# Reading a minibinder interface on a GDSL-type esterase/lipase family protein

The target is a GDSL-type esterase/lipase family protein.

Target sequence: MNNKLALAAVAAAATAAAASPCTASSPPTSGAQLRPPMGGSGIGDYTLHDFASKWMMQQDDLAEVGRHAQANRDLLASGDTRARIVLMGDSITANWSGLAARDTAAVRLVNRGIGGQNTSQMLLRYEDDVVQLAPSAVVIMGGTNDLRAYVGDPALVGPSALERIRRNITAMADIAEGRRFKVVLCTLPPVGADRERVSRDAGAILAVNAWIKSFAASRGYPVADYHAALADPAGALPAALSPDGIHPNADGYAVMWPVLSRALESIEEPRP

Starting binder: SRLEELEAILAKNIKSFIDAVESFEETQKNVKENGEKFSEGEKEATKLRFEELIDDMVALLRQIVLAQKKIAEALQ

Every structure and binding outcome here is computed by a model; none has been measured.

## Along helix 2

Trial 1. Assuming the R49E + D55N + L61V variant of the starting design were built, would it beat that design, the best so far, at binding the target?

Prediction: probably not; it would fall far short, and the starting design stays the best so far. All three positions are on the binder's helix 2. R49 sits close to the target's R197, two positive charges side by side, and E49 turns that into a salt bridge. D55 lies at the edge of the contact, near target K54, G115, G116 and R148; N55 rests against G116. L61 touches target F51 and W55, and the smaller V61 still does. On contacts alone this looks harmless, so they don't explain the size of the drop. One possible factor is that N55 gives up a negative charge near the positive K54 and R148, but the three changes come together and none can be singled out.

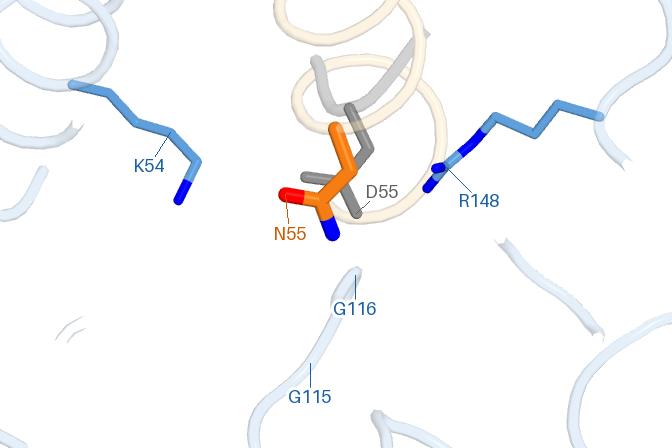
Close-up of D55N, with the old side chain in gray, the new one in orange and target residues K54, G115, G116 and R148 in blue. Throughout, dashed lines are the polar contacts of just the one model drawn; only those that persist from model to model count as bonds in the text.

Trial 2. Evaluate the effect of L48K + I54L + R62F on the affinity of the binder for the target.

Prediction: affinity decreases, and by a large margin, so none of these changes is kept. In the best design so far, the binder's L48 nestles against target P243, D244 and H247. I54 covers Y46 and the carbon chain of K54. R62 lies along W55 and also hydrogen-bonds to Q58. For the variant, the model doesn't settle on a placement it trusts, so there are no new contacts to compare. Chemistry offers a cautious guess: K48 puts a charged side chain where a nonpolar one had been resting against a proline. F62, for its part, cannot make R62's side-chain hydrogen bond. How much each change contributes is unknown.

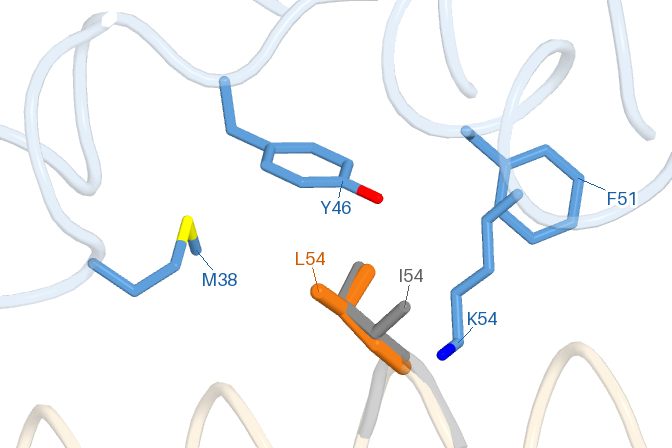
Close-up of I54L, laid onto the earlier design's pose, with target residues M38, Y46, F51 and K54.

Trial 3. How would you describe the impact of R2Y + L48F + V58S on binding?

Prediction: negligible, most likely. The variant comes out about even with the best design so far, which stays in place. R2, near the start of helix 1, only grazes target A155, and Y2 does the same. F48 keeps all three of L48's neighbors, P243, D244 and H247, so this part of the target accepts an aromatic ring in place of leucine. V58 is in contact with target F51, K54 and W55. S58 keeps F51, while its backbone gains a hydrogen bond to W55. Smaller and more polar, S58 offers less nonpolar surface, and the new hydrogen bond may make up for that. With three changes at once, an even result could also hide a gain and a loss that cancel.

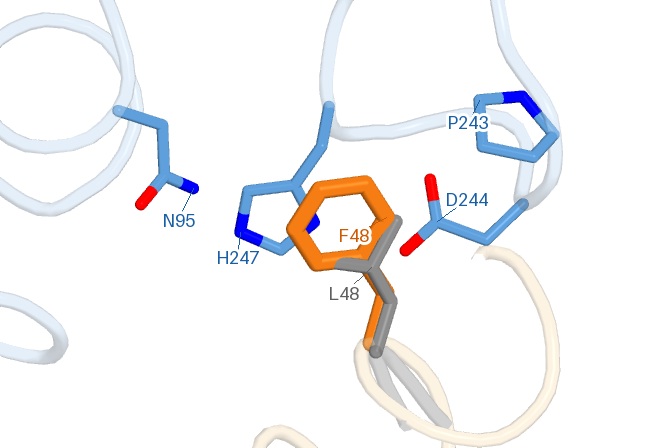
Close-up of L48F, with target residues N95, P243, D244 and H247.

## Helix 1 beside target Y46 and T47

Trial 4. Any binding benefit from F24L?

Prediction: yes, a clear predicted benefit. F24L is carried forward, and the design that holds it becomes the best so far. This is a single change, so the gain belongs to it, though not necessarily to its local contacts. The binder's F24 sits on target Y46; L24 touches T47 instead, and the whole binder shifts. After the shift, V21 reaches target L48, while F38 and K43 both reach I43. In exchange, Q28 loses its hydrogen bond to the backbone of I43. The likeliest reading is that the resettled pose, with its extra nonpolar contacts, matters more than leucine's own grip at position 24.

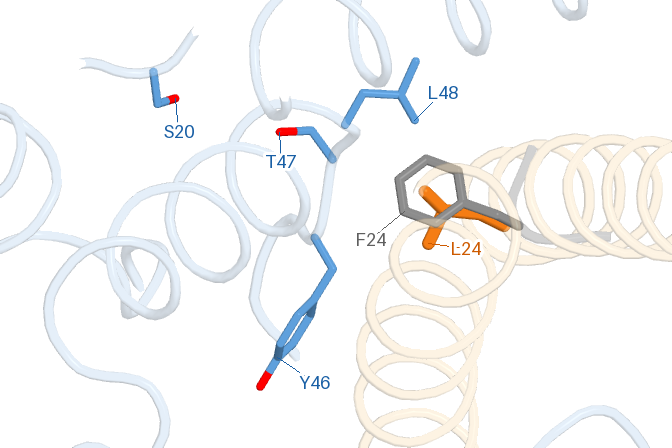
Close-up of F24L, with target residues S20, Y46, T47 and L48.

## The acidic pair and the end of helix 2

Trial 5. Assuming the D55A + D56A + K70R variant were built, would it beat the best design so far at binding the target?

Prediction: probably not; it would fall short, and the changes are dropped. In the shifted pose, the binder's D55 forms a salt bridge with target K54 and rests on G116. A55 has only a faint contact with R148. D56 does two jobs, a salt bridge with R148 and a hydrogen bond to Y150; A56 still lies against Y150 but does neither. Farther along the helix, K70 leans on target L156, and R70 hydrogen-bonds to that residue's backbone. The binder's E5 also ends up close to target D153, negative beside negative. The likely reason for the drop is that alanine has no charge to offer the positive K54 and R148, although K70R was changed at the same time.

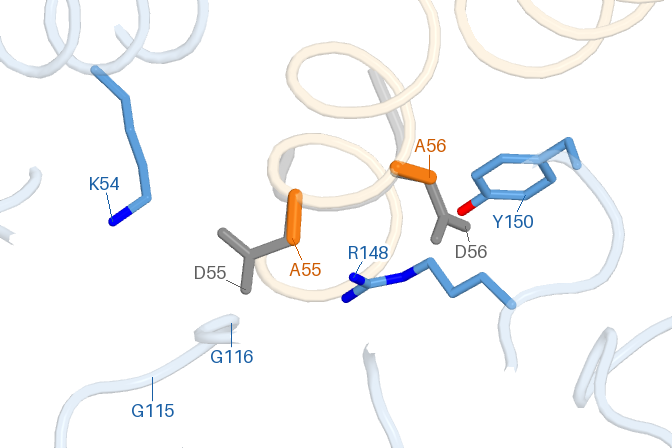
Close-up of D55A and D56A, with target residues K54, G115, G116, R148 and Y150.

## Both helices across the target surface

Trial 6. Evaluate the effect of L24F + L48F + Q63L on the affinity of the binder for the target.

Prediction: affinity increases, and plainly. All three changes are carried forward into a new best design so far. Position 24 returns to phenylalanine, and F24 now meets target Y46, T47 and L48, where L24 met only T47. F48 touches P243, D244 and H247; L48 had been touching P243 and H247. Q63 sits against L156, while L63 reaches Y150, V151 and L156. Elsewhere, the binder's E52 gains contact with H247 and M57 with L48, while V21 lets go of L48. A fair inference is that more nonpolar surface suits these neighbors, but the trial doesn't show which of the three changes matters most.

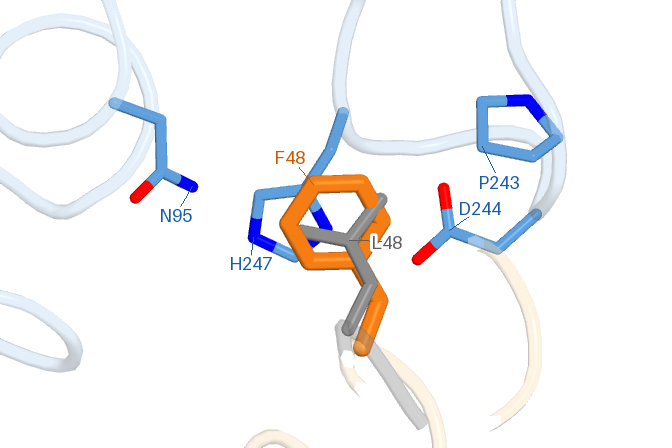
Close-up of L48F, with target residues N95, P243, D244 and H247.

Trial 7. How would you describe the impact of S23D on binding?

Prediction: negligible, most likely. The two designs come out about even, and the best design so far keeps S23. This helix 1 residue has no steady contact with the target, either as serine or as aspartate. Adding a negative charge here probably changes little because no target residue is near enough to respond.

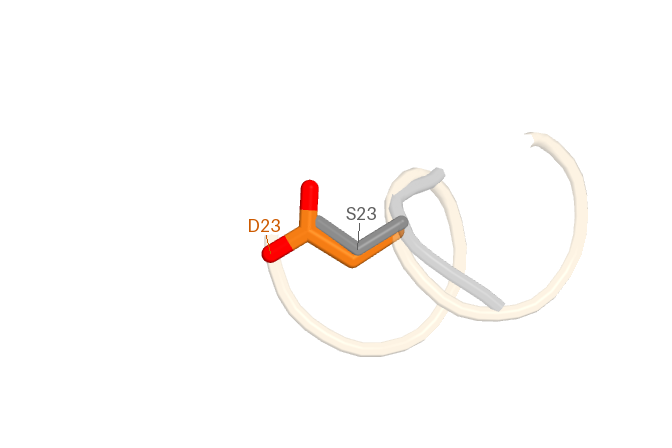
Close-up of S23D, where no target residue is close enough to be drawn.

Trial 8. Any binding benefit from F24L + E52K + K70M?

Prediction: none. It's a liability, and a large one, so the best design so far is unchanged. The binder's E52 holds salt bridges with target R148 and R200 and also touches I246 and H247. K52 keeps I246 and hydrogen-bonds to the backbone of R197, but it puts a positive charge close to R200. L24 has only a slight contact with L7, in place of F24's three neighbors. M70 just brushes A155 and L156. Some contacts appear elsewhere: Q28 reaches I43, and K32 reaches G44. Others vanish, namely E5 with A155 and both F38 and K43 with I43. Reversing the charge at position 52 is the most obvious suspect, but the trial doesn't isolate it.

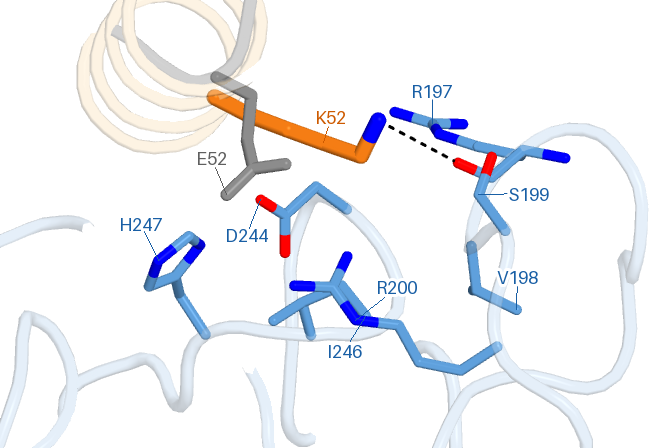
Close-up of E52K, with target residues R197, V198, S199, R200, D244, I246 and H247.

## Around target Y150 and L48

Trial 9. Assuming the L60I variant were built, would it beat the best design so far at binding the target?

Prediction: probably not; they'd be even, and L60 stays. The binder's L60 rests against target Y150, and I60 does the same. The two side chains are equally nonpolar and similar in size, which likely explains the tie. D55 also picks up a salt bridge with R148 in this model, with no predicted benefit to show for it.

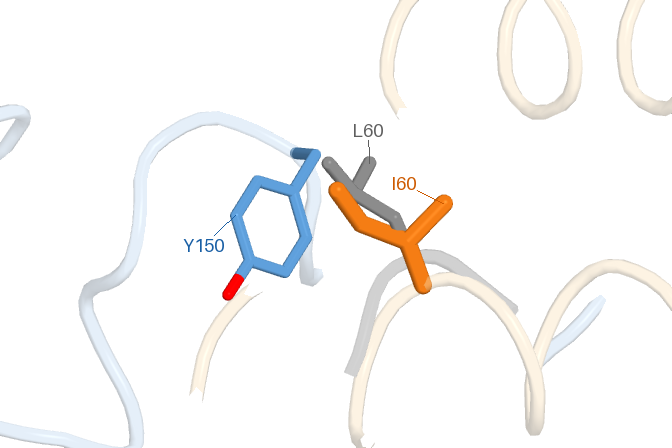
Close-up of L60I, with target residue Y150.

Trial 10. Evaluate the effect of E25Q on the affinity of the binder for the target.

Prediction: no discernible effect on affinity, so E25 stays. This helix 1 side chain makes only marginal contact with target L48, and so does Q25. Removing the charge probably matters little because L48 is nonpolar and has no charge to pair with. The binder's E5 loses its contact with A155 here, again without a visible cost.

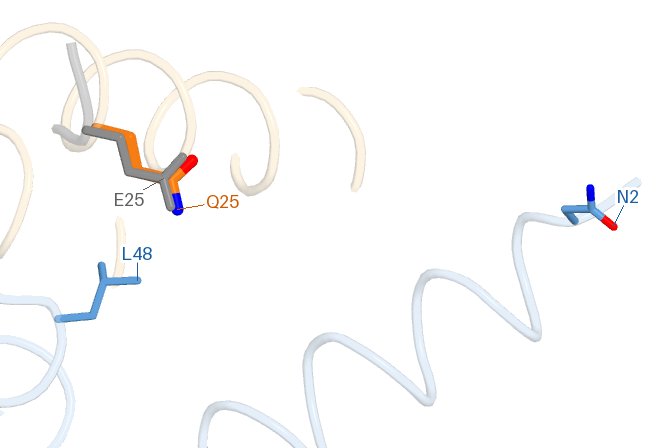
Close-up of E25Q, with target residues N2 and L48.

Trial 11. How would you describe the impact of F17I + V58A + L63A on binding?

Prediction: negative, most likely, and strongly so; the best design so far stands. The binder's F17 touches target V10 and F51, and I17 only skims them. V58 covers F51, K54 and W55, and A58 keeps just F51. L63 touches Y150, V151 and L156, and A63 has no steady contact at all. E5 also leaves A155. All three replacements are smaller, so the probable cause is lost nonpolar contact, shared among the positions in proportions the trial can't reveal.

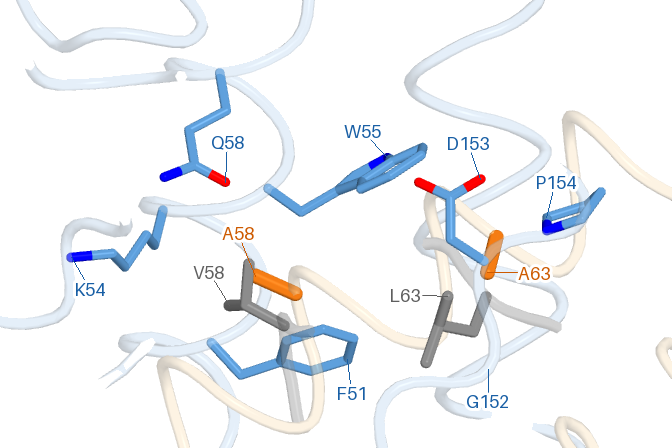
Close-up of V58A and L63A, with target residues F51, K54, W55, Q58, G152, D153 and P154.

## From target A155 to R200

Trial 12. Any binding benefit from E5M + E52M + R62L?

Prediction: none. It's a liability, again a large one, and nothing is carried forward. The binder's E5 touches target A155; M5 has no steady contact. E52 loses both salt bridges, to R148 and R200, along with its contact with I246, and M52 keeps only H247. R62 pairs its contact with W55 with a hydrogen bond to Q58, and L62 keeps only W55. L63, itself unchanged, lets go of L156. The likely theme is polar partners left unmatched: uncharged M52 cannot answer two arginines. The three changes still share the blame.

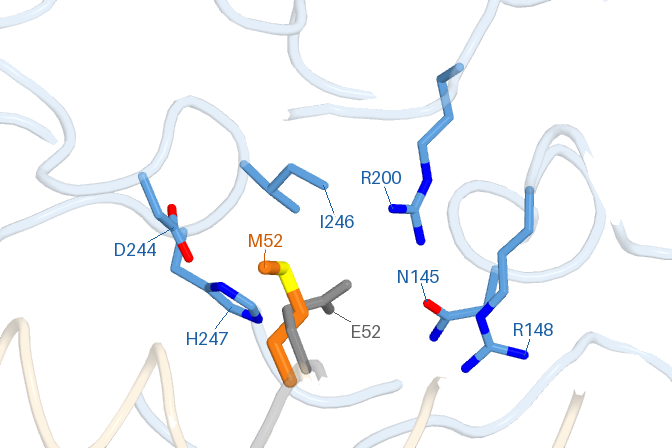
Close-up of E52M, with target residues N145, R148, R200, D244, I246 and H247.

Trial 13. Assuming the F17L + V21I + L66I variant were built, would it beat the best design so far at binding the target?

Prediction: probably not; they'd be even, and the best design so far is kept. L17 loses F17's steady contact with target V10 and F51. I21 meets L48 as lightly as V21 does, and I66 stays against L156 just as L66 does. E5 loses A155, while D55 gains a salt bridge with R148. All three new side chains are still nonpolar, which may be why the set is tolerated. The contacts alone don't show why losing F17's ring costs nothing here.

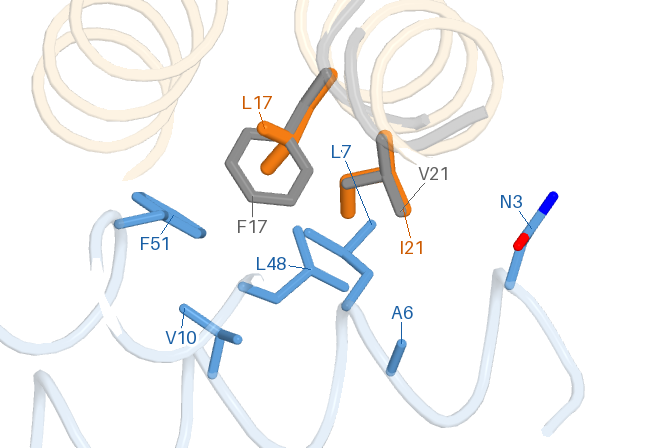
Close-up of F17L and V21I, with target residues N3, A6, L7, V10, L48 and F51.

Trial 14. Evaluate the effect of L63F on the affinity of the binder for the target.

Prediction: affinity decreases, by a large margin, and L63 stays. This change is alone, so the loss is its own. F63 keeps L63's neighbors, Y150, V151 and L156, and adds V157, so the local picture looks better. The trouble may lie farther off: E5 loses A155, F24 loses T47 and F38 loses I43, while Q28 gains I43 and K32 gains G44. One inference is that the bulkier ring fits only at the expense of contacts elsewhere.

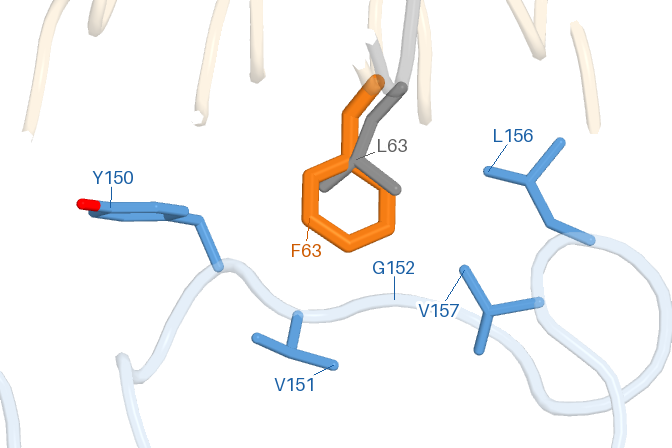
Close-up of L63F, with target residues Y150, V151, G152, L156 and V157.

## The best design overall

The overall best is the design from trial 6. It differs from the starting binder by L48F + Q63L, since position 24 ends as the phenylalanine it began with. It is predicted to bind far better than the start.

Final binder: SRLEELEAILAKNIKSFIDAVESFEETQKNVKENGEKFSEGEKEATKFRFEELIDDMVALLRLIVLAQKKIAEALQ

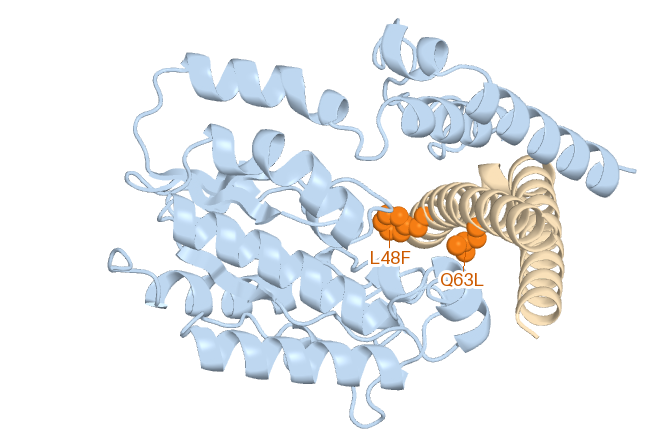
The whole final complex, with the target in pale blue, the binder in pale orange and the side chains that differ from the start as orange spheres.

## What this target wants from a binder

The predictions favor a helix 2 that carries most of the interface, with nonpolar and acidic side chains each in their place. Position 48 faces target P243, D244 and H247 and favors a nonpolar side chain: phenylalanine is in the best design, while lysine appears only in a failing set. Position 63, facing Y150, V151 and L156, favors leucine. Phenylalanine there is predicted to be harmful by itself, and alanine belongs to a set that does badly.

Acids are favored where the target is positive. E52 answers R148 and R200, and both lysine and methionine there come with large predicted losses, though always in company. D55 and D56, near K54 and R148, look worth keeping on similar, equally shared evidence. R62, which joins W55 and Q58, also looks worth keeping, since both nonpolar replacements sit in failing sets.

Some positions remain open. Position 24 gives mixed signals, with leucine helping in one pose and phenylalanine belonging to the better design later. Positions 17 and 58 tolerate some changes in one set and appear in a failing set in another. Positions 23, 25 and 60 each accept the one substitution tried alone, so they are predicted to offer little leverage.

What to avoid, then, is placing positive charge near R200, trimming L63, or enlarging it. A new local contact is also weak evidence by itself: R49E gains a salt bridge and L63F gains a neighbor, yet both variants are predicted to bind far worse.